# Fitting a helical minibinder to a phage single-stranded DNA-binding protein

How do two helices grip a protein surface where aromatic rings lie among charged and polar side chains? Rings invite close nonpolar packing, but polar groups that lose their water need new partners. That is the problem posed by this site on a single-stranded DNA-binding protein from Caudoviricetes, the tailed phages. Every structure and binding outcome here comes from computer prediction, and none has been measured.

Target sequence: MDVNRIEVEGNLTKDPELKTSKNGQSFAFITVCASYPKGKSPNVEWIPEFFDVTLFGADAEEICQYAKKGSRIWVSGMMRSTINQDTKVKYWSIIANNAHVLIKRGKKEASTAQQQPAPTVQQQIKQAQQAAAQAFNQPSPNDPDGLPF

Starting binder: GSEEDDEEFERRYAALIAAVDALLDSEEENGGEFSDEAMDRFMNAMANFNEFREKRAKRLARRAASQ

Structure prediction before any mutation:
Amino acid sequence: MDVNRIEVEGNLTKDPELKTSKNGQSFAFITVCASYPKGKSPNVEWIPEFFDVTLFGADAEEICQYAKKGSRIWVSGMMRSTINQDTKVKYWSIIANNAHVLIKRGKKEASTAQQQPAPTVQQQIKQAQQAAAQAFNQPSPNDPDGLPF
Amino acid sequence: GSEEDDEEFERRYAALIAAVDALLDSEEENGGEFSDEAMDRFMNAMANFNEFREKRAKRLARRAASQ
Repeated sequence: MDVNRIEVEGNLTKDPELKTSKNGQSFAFITVCASYPKGKSPNVEWIPEFFDVTLFGADAEEICQYAKKGSRIWVSGMMRSTINQDTKVKYWSIIANNAHVLIKRGKKEASTAQQQPAPTVQQQIKQAQQAAAQAFNQPSPNDPDGLPF
Repeated sequence: GSEEDDEEFERRYAALIAAVDALLDSEEENGGEFSDEAMDRFMNAMANFNEFREKRAKRLARRAASQ
């Protein structure tokens, strides 16, 4: 049997919204931002990547109950793709089989102002959250729909 | 956007939700596994919905820039 497994830890891009199927089953659509470094020291640039995730059942309920925009979450599942027949553009999504809200303590440590010459784990978390907020946290002021995803 | 954009948005969103319903039905019918057909339908509905949202965002940005 082939292996298809992906694991992503990152920040939610907007408040999650719990949805219910016709039969009362829970699901949710979320997008997770995870940043990676590009370049060579000392000129490293942090690049955000965005992962669309579909959550089902208890995982959807947990994320929607405890997480909000900017929350640190972990997801695992399988990568699925499809190709638009007309444009030939490939769309990727994670179909989650597990997800958790991670309780972060980095904001409190960063606010206590411990400074270091190189980026700390706390500074990397803050930079990723800011990049995620800037990259896709700006719907048009004229876009009122607010729908998930 | 126009009323046609709002109607198209609602149509694509409804198709996505119907695809989730079918996906979850297939899991129940297949003993906890999603059928390949329902998963393909869901992935396509999601891709179609995302494509429309991106095009709509681009149209709104162009209108804002063309004063």

The 67-residue binder lays its first helix over target F27, F29 and F56, reaching the loop at K22. Its second helix crosses the strands bearing target T54, R80, T82, N84, Y91 and I95. Both helices also meet the target's tail, which ends in L147, P148 and F149. Each step makes replacements in the template, meaning the best design so far.

## Step 1: F9R/D21L

The predicted affinity of the F9R/D21L variant comes out far behind the template's. In the first helix, binder F9 packs against target L147, and binder D21 hydrogen bonds to the backbone of target K22. Arginine puts charge at a nonpolar contact, and leucine's side chain cannot form that hydrogen bond. Either could matter, but the variant has no reliable placement to inspect.

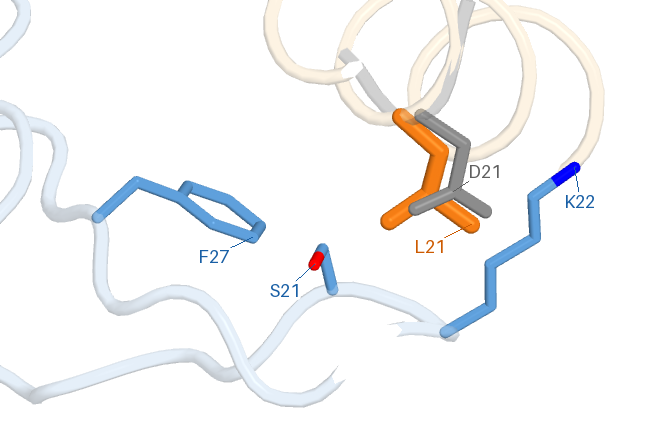
D21L, overlaid on the earlier pose near target S21, K22 and F27, with the old side chain gray, the new one orange and target residues blue. Throughout, dashed lines are the polar contacts of just the one model drawn; the text follows the consensus of the predictions, so the two can differ.

## Step 2: F42M

Under F42M, the computed affinity moves downward. Binder F42, in the second helix, rests against target F29, T54 and I95, whereas methionine only grazes them. Binder D21 gains a contact with target S21, evidently too little to compensate. The patch seems to need the breadth of a ring more than a flexible nonpolar chain, so F42 stays.

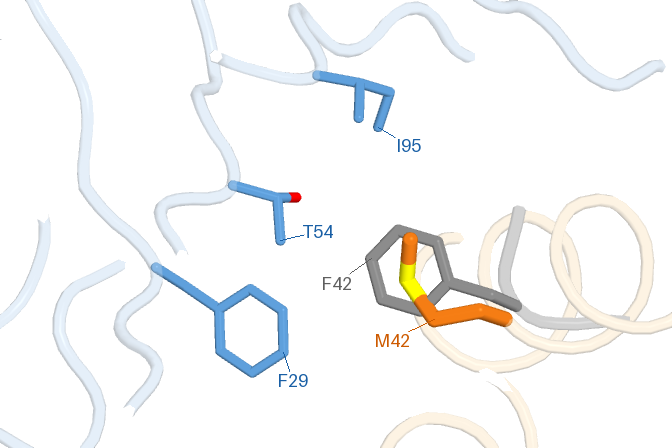
F42M beside target F29, T54 and I95.

## Step 3: L60A

Introducing L60A leaves the predicted affinity about where it was. Binder L60, late in the second helix, only brushes target D143, and alanine makes no lasting contact. There was probably little to lose here, and the template keeps its leucine.

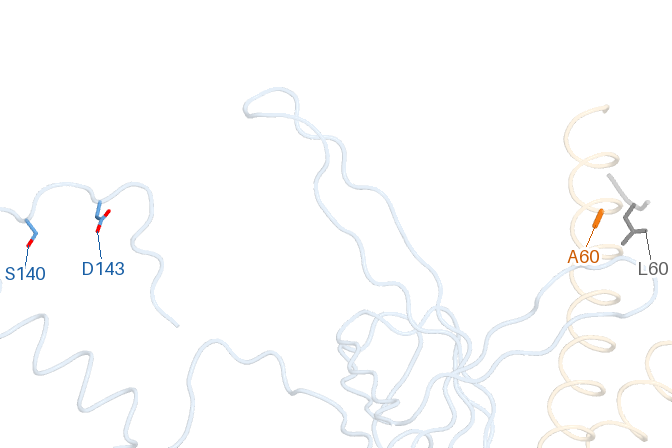
L60A near target S140 and D143.

## Step 4: L23I/A47S

Carrying L23I/A47S, the binder forms a modelled interaction weaker than the template's. Its residue 23 still packs on target F56. Binder S47 keeps alanine's contact with target Y91 and adds a hydrogen bond to target N84, as does binder N48. However, the salt bridge from binder D40 to target R80 disappears. That loss may outweigh the gains, and both new residues favor helices less than the old ones. Neither is kept.

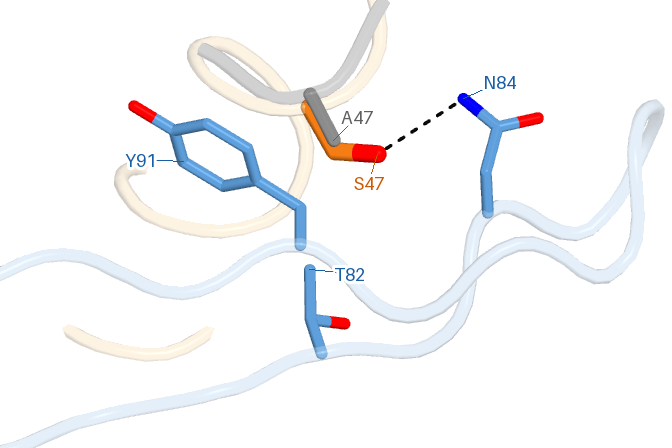
A47S with target T82, N84 and Y91.

## Step 5: M46R/A47L

With M46R/A47L, the binder's predicted hold on the target loosens. Binder M46 lies among target F29, Y91 and F149. Arginine keeps the first two and hydrogen bonds to T54 and Y91, but gives up F149. Binder L47 meets target T82 and N84 in place of Y91.

The first helix changes too: binder Y13 loses its bond to target K19, and binder V20 leaves target F29. Fitting a long, charged side chain among the rings may disturb the wider interface, although the pair cannot be separated here.

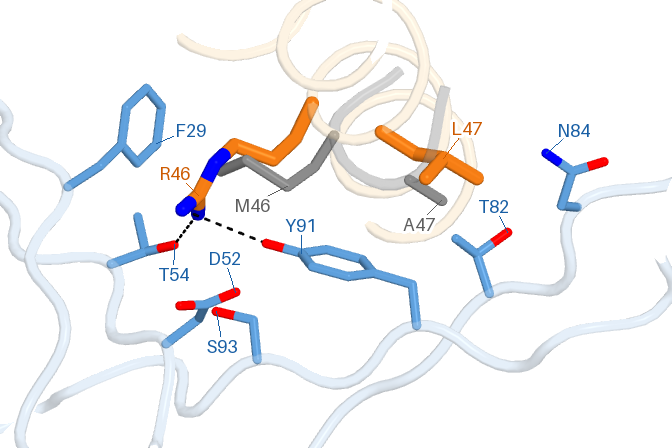
M46R/A47L among target F29, D52, T54, T82, N84, Y91 and S93.

## Step 6: F9E/V20A

Against the template, F9E/V20A likely loses on predicted binding. Binder E9 gives up the packing on target L147, and the smaller A20 reaches target F27 but no longer F29. The pose shifts, costing binder Y13 its bond to target K19 and binder F42 its contact with target I95. Stripping nonpolar surface from the first helix plausibly lets it slip.

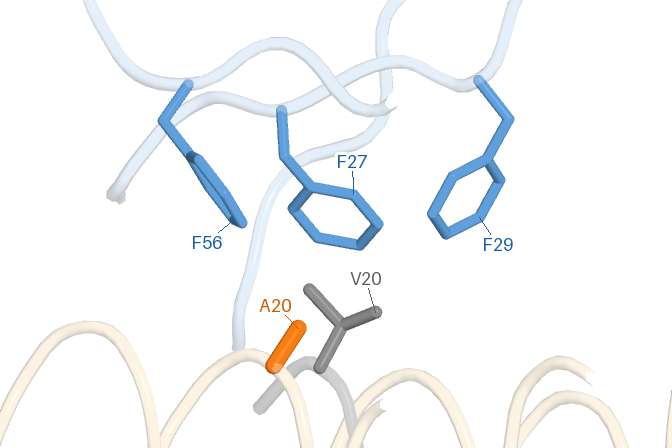
V20A near target F27, F29 and F56.

## Step 7: Y13I

Set against the template, the Y13I variant comes out far behind in computed affinity. Binder Y13 hydrogen bonds to target K19 and packs on P148 in the target's tail. Isoleucine has neither the hydroxyl nor the ring, and the model can no longer place the binder with confidence. This lone replacement shows that the prediction depends on tyrosine, though not which of its features counts most.

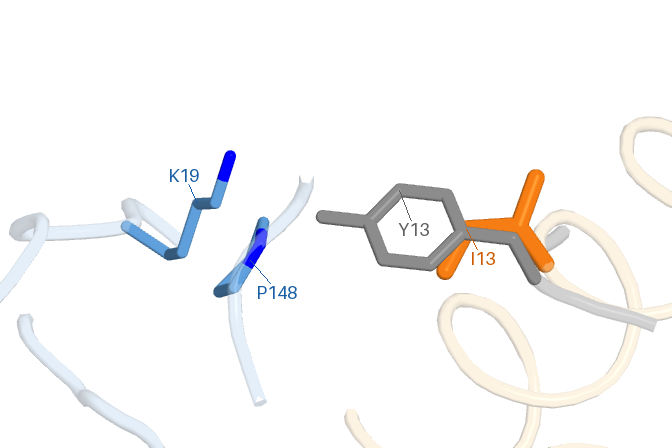
Y13I, overlaid on the earlier pose beside target K19 and P148.

## Step 8: M43I/F49K/R56I

Under M43I/F49K/R56I, predicted affinity drops sharply. In the template, binder M43 stretches across target R80, S81, T82, Y91 and S93, binder F49 skims target F149, and binder R56 forms a salt bridge with target D143. Branched isoleucine may lack methionine's reach, F49K swaps a ring for a charge, and R56I removes the charge behind that bridge. No dependable pose emerges to tell these costs apart.

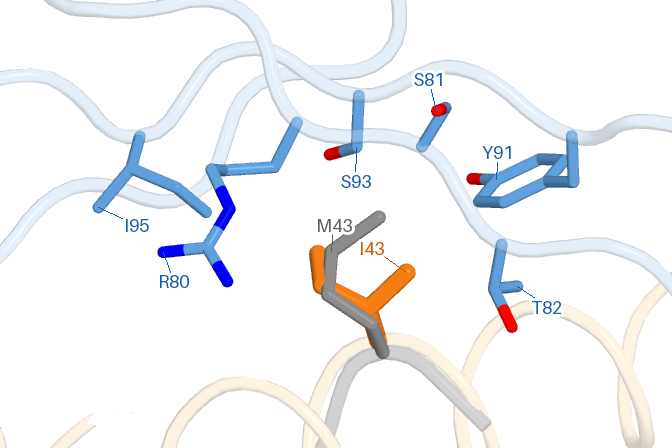
M43I near target R80, S81, T82, Y91, S93 and I95.

## Step 9: D21S/M46V/E51W

Introducing D21S/M46V/E51W greatly lowers the expected affinity. Serine shortens the binder side chain that bonds to target K22, valine offers less reach toward target F29, Y91 and F149, and tryptophan puts a bulky ring where binder E51 bonds to target N84. The resulting pose is too uncertain to say which does the damage.

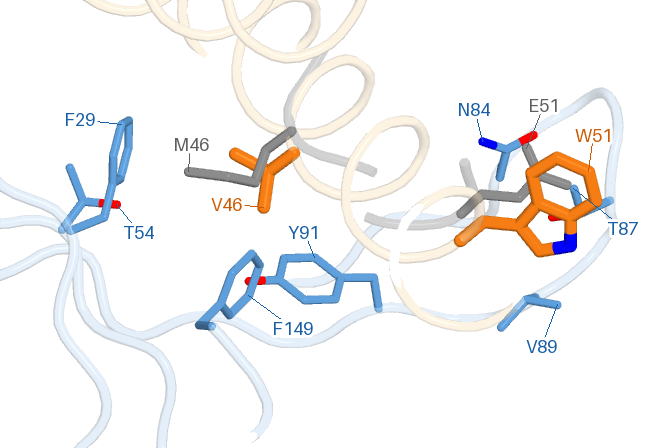
M46V/E51W near target F29, T54, N84, T87, V89, Y91 and F149.

## Step 10: D21P/L24F/M39V

Carrying D21P/L24F/M39V, the binder is predicted to interact far more weakly than the template, and it finds no convincing pose. Proline removes the side-chain bond to target K22 and tends to break helices. Binder L24, which packs on target Q25 and F56, grows bulkier, while binder M39, on target R80 and I95, shrinks. Any of these could spoil the fit.

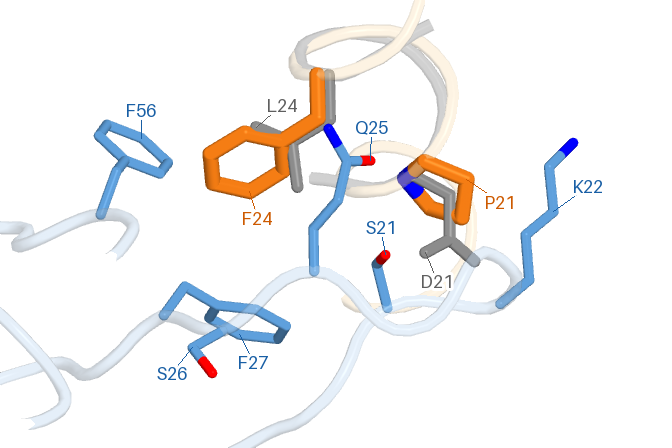
L24F and D21P, overlaid on the earlier pose near target S21, K22, Q25, S26, F27 and F56.

## Step 11: D36E

With D36E, the modelled hold tightens. Binder D36, near the start of the second helix, has no steady partner, but glutamate forms a salt bridge with target R80. The charge is the same, so the extra methylene probably supplies the reach that aspartate lacks. This variant becomes the template.

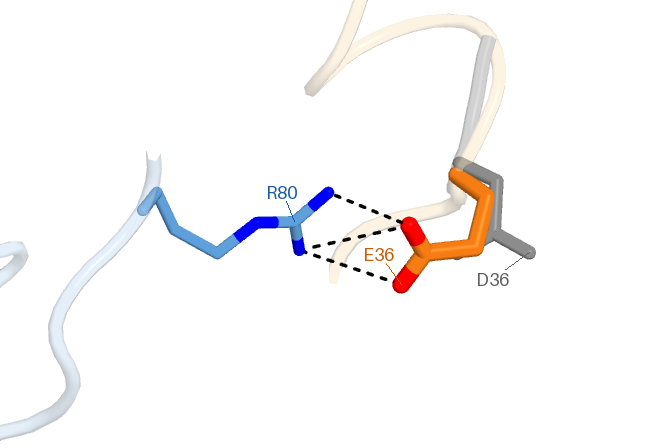
D36E and target R80.

## Step 12: M43S/E51T

Against the new template, M43S/E51T is predicted to lose on binding. Binder S43 hydrogen bonds to target R80 and still touches T82, but gives up methionine's packing on S81, Y91 and S93. Binder T51 loses the bond to target N84 and only brushes it and T87. Both side chains seem too short to do their predecessors' work.

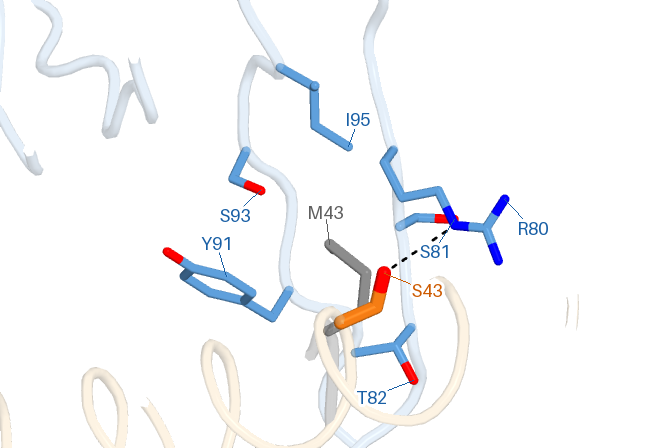
M43S near target R80, S81, T82, Y91, S93 and I95.

## Step 13: M46Q/A47L

The predicted affinity of the M46Q/A47L variant comes out ahead of the template's. Binder Q46 leaves target F29 and F149 but stays on Y91 and hydrogen bonds to S93, which binder M43 no longer touches. Binder L47 extends alanine's contact with target Y91 to T82 and N84.

The same leucine accompanied arginine in step 5, which suggests that neutral glutamine suits this partly polar spot better. That comparison is imperfect because the template has since gained E36. Both replacements are carried forward.

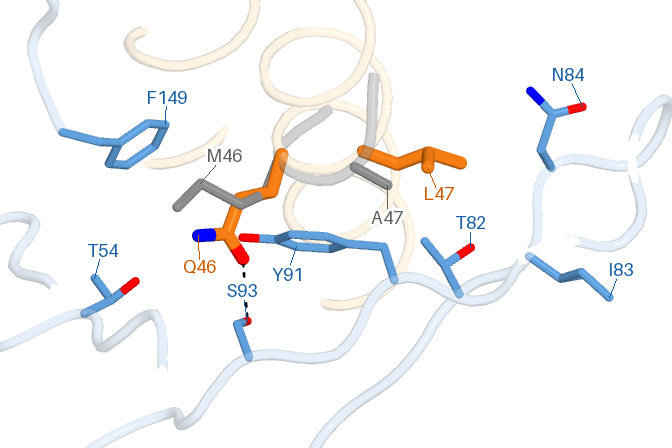
M46Q/A47L among target T54, T82, I83, N84, Y91, S93 and F149.

## Step 14: E37R/L47M/E51Q

Under E37R/L47M/E51Q, the computed affinity moves upward. Binder M47 keeps leucine's contacts and also reaches target I83, while binder Q51 preserves the bond to target N84 without a charge. Residue 37 has no steady target contact before or after.

Nearby, binder N44 now packs on target T82, and binder N50 trades packing on target Y91 for hydrogen bonds to Y91 and D52. A closer fit along the second helix could explain the gain, but no single replacement can claim it. All three enter the template.

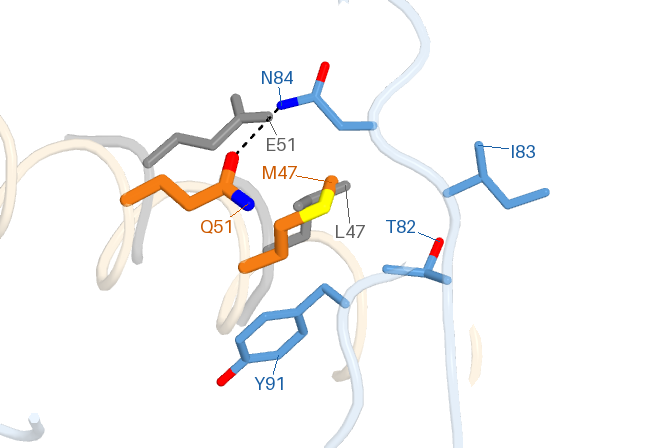
L47M and E51Q beside target T82, I83, N84 and Y91.

## Step 15: V20I

Introducing V20I lowers the predicted affinity by a wide margin. Binder I20 keeps valine's contacts with target F27 and F29 and adds F56, while binder D40 gains a salt bridge to target R80. These contacts do not explain the loss. Perhaps the extra carbon crowds a space that valine already fills, and the template retains V20.

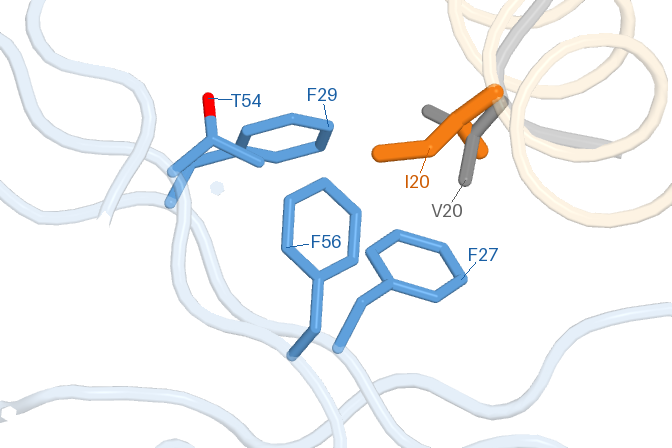
V20I among target F27, F29, T54 and F56.

## Step 16: N44K/N50S/K58V

Carrying N44K/N50S/K58V, the binder forms a weaker computed interaction than the template. Binder K44 packs on target T82 but loses asparagine's hydrogen bond. Binder S50 touches target Y91 without the bonds to Y91 and D52. Residue 58 has no steady contact either way, so the missing amide interactions are the likeliest explanation.

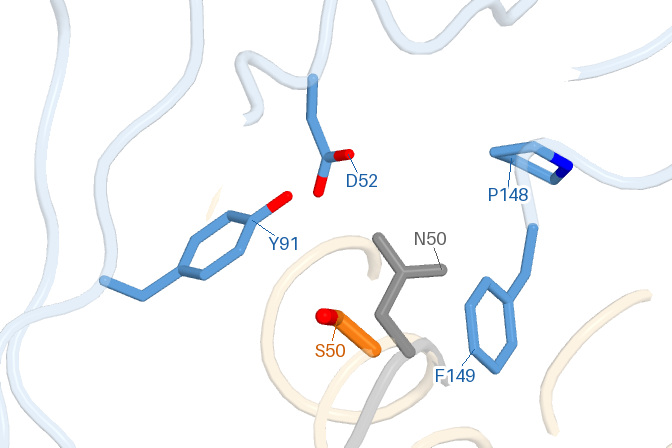
N50S near target D52, Y91, P148 and F149.

## Step 17: D21S/M43Y

With D21S/M43Y, the predicted hold loosens greatly, leaving no trustworthy pose. Serine may fall short of the backbone of target K22, and a rigid tyrosine may not fit where binder M43 lies along target R80, S81, T82 and Y91. Every variant that changes either position has fared worse, but always alongside other replacements.

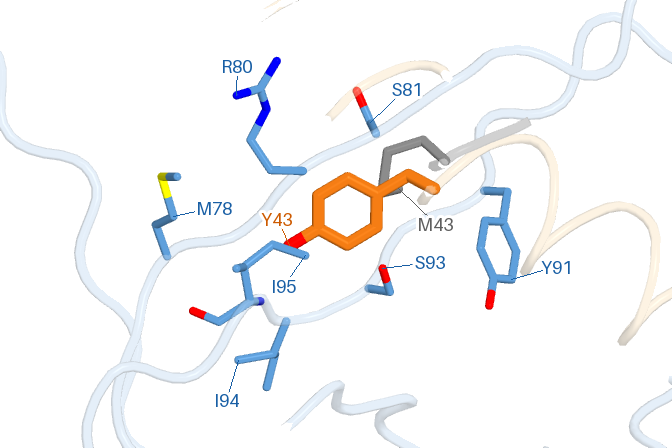
M43Y, overlaid on the earlier pose near target M78, R80, S81, Y91, S93, I94 and I95.

## Step 18: L16Y/F49I/A57Y

Against the template, L16Y/F49I/A57Y is expected to lose heavily on binding. Binder L16 packs on target F29, whereas Y16 only skims F27, F29 and T54. Binder I49 picks up target F149, and binder Y57 reaches target Q138. Meanwhile binder V20 and F42 both lose F29, although binder Q46 gains it. Tyrosine may disrupt the packing around that ring, a cost the new contacts with the tail apparently cannot repay.

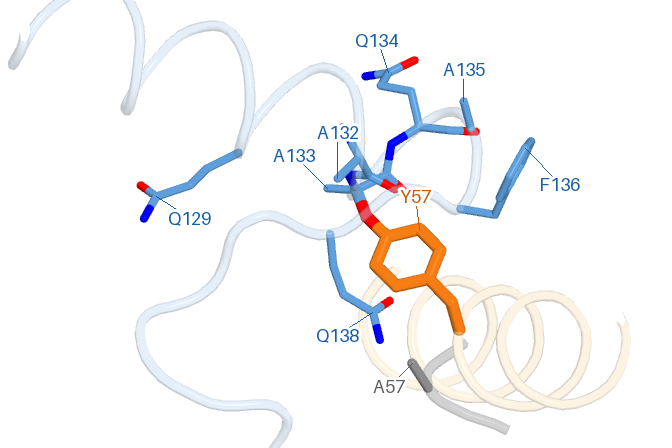
A57Y near target Q129, A132, A133, Q134, A135, F136 and Q138.

## The resulting design

The best design is the template from step 14, which differs from the start by D36E/E37R/M46Q/A47M/E51Q. Its predicted binding is far better than the starting binder's, and its interface is modelled with confidence.

Final binder: GSEEDDEEFERRYAALIAAVDALLDSEEENGGEFSERAMDRFMNAQMNFNQFREKRAKRLARRAASQ

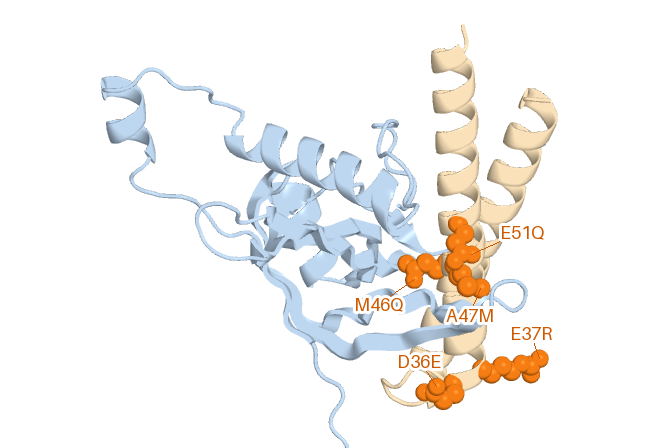
The final complex, with the target pale blue, the binder pale orange and side chains that differ from the start shown as orange spheres.

## What this target wants

The predictions favor a closely fitted nonpolar center over target F27, F29, F56 and I95, supplied by binder L16, I17, V20, L24, F34, M39 and F42. The clearest preferences are a ring at 42 and valine at 20. Toward the edge, they favor tyrosine at 13 for target K19. Keeping F9 on target L147 and D21 at target K22 also looks prudent, though neither was changed alone.

Along the second helix, the predictions favor glutamate at 36 to reach target R80 and flexible methionines at 43 and 47 over target T82 and Y91. Neutral amides at 44, 46, 50 and 51 supply hydrogen bonds to target T82, T54, S93, D52, Y91 and N84. Apart from E36, that evidence comes from combined replacements.

The changes to avoid, by these predictions, are added bulk at binder positions 16 and 20, arginine at 46, and shortening the side chains at 43, 50 and 51, with only position 20 tested alone. Extra contacts are no guarantee of better predicted binding, especially when the packing around target F29 is disturbed.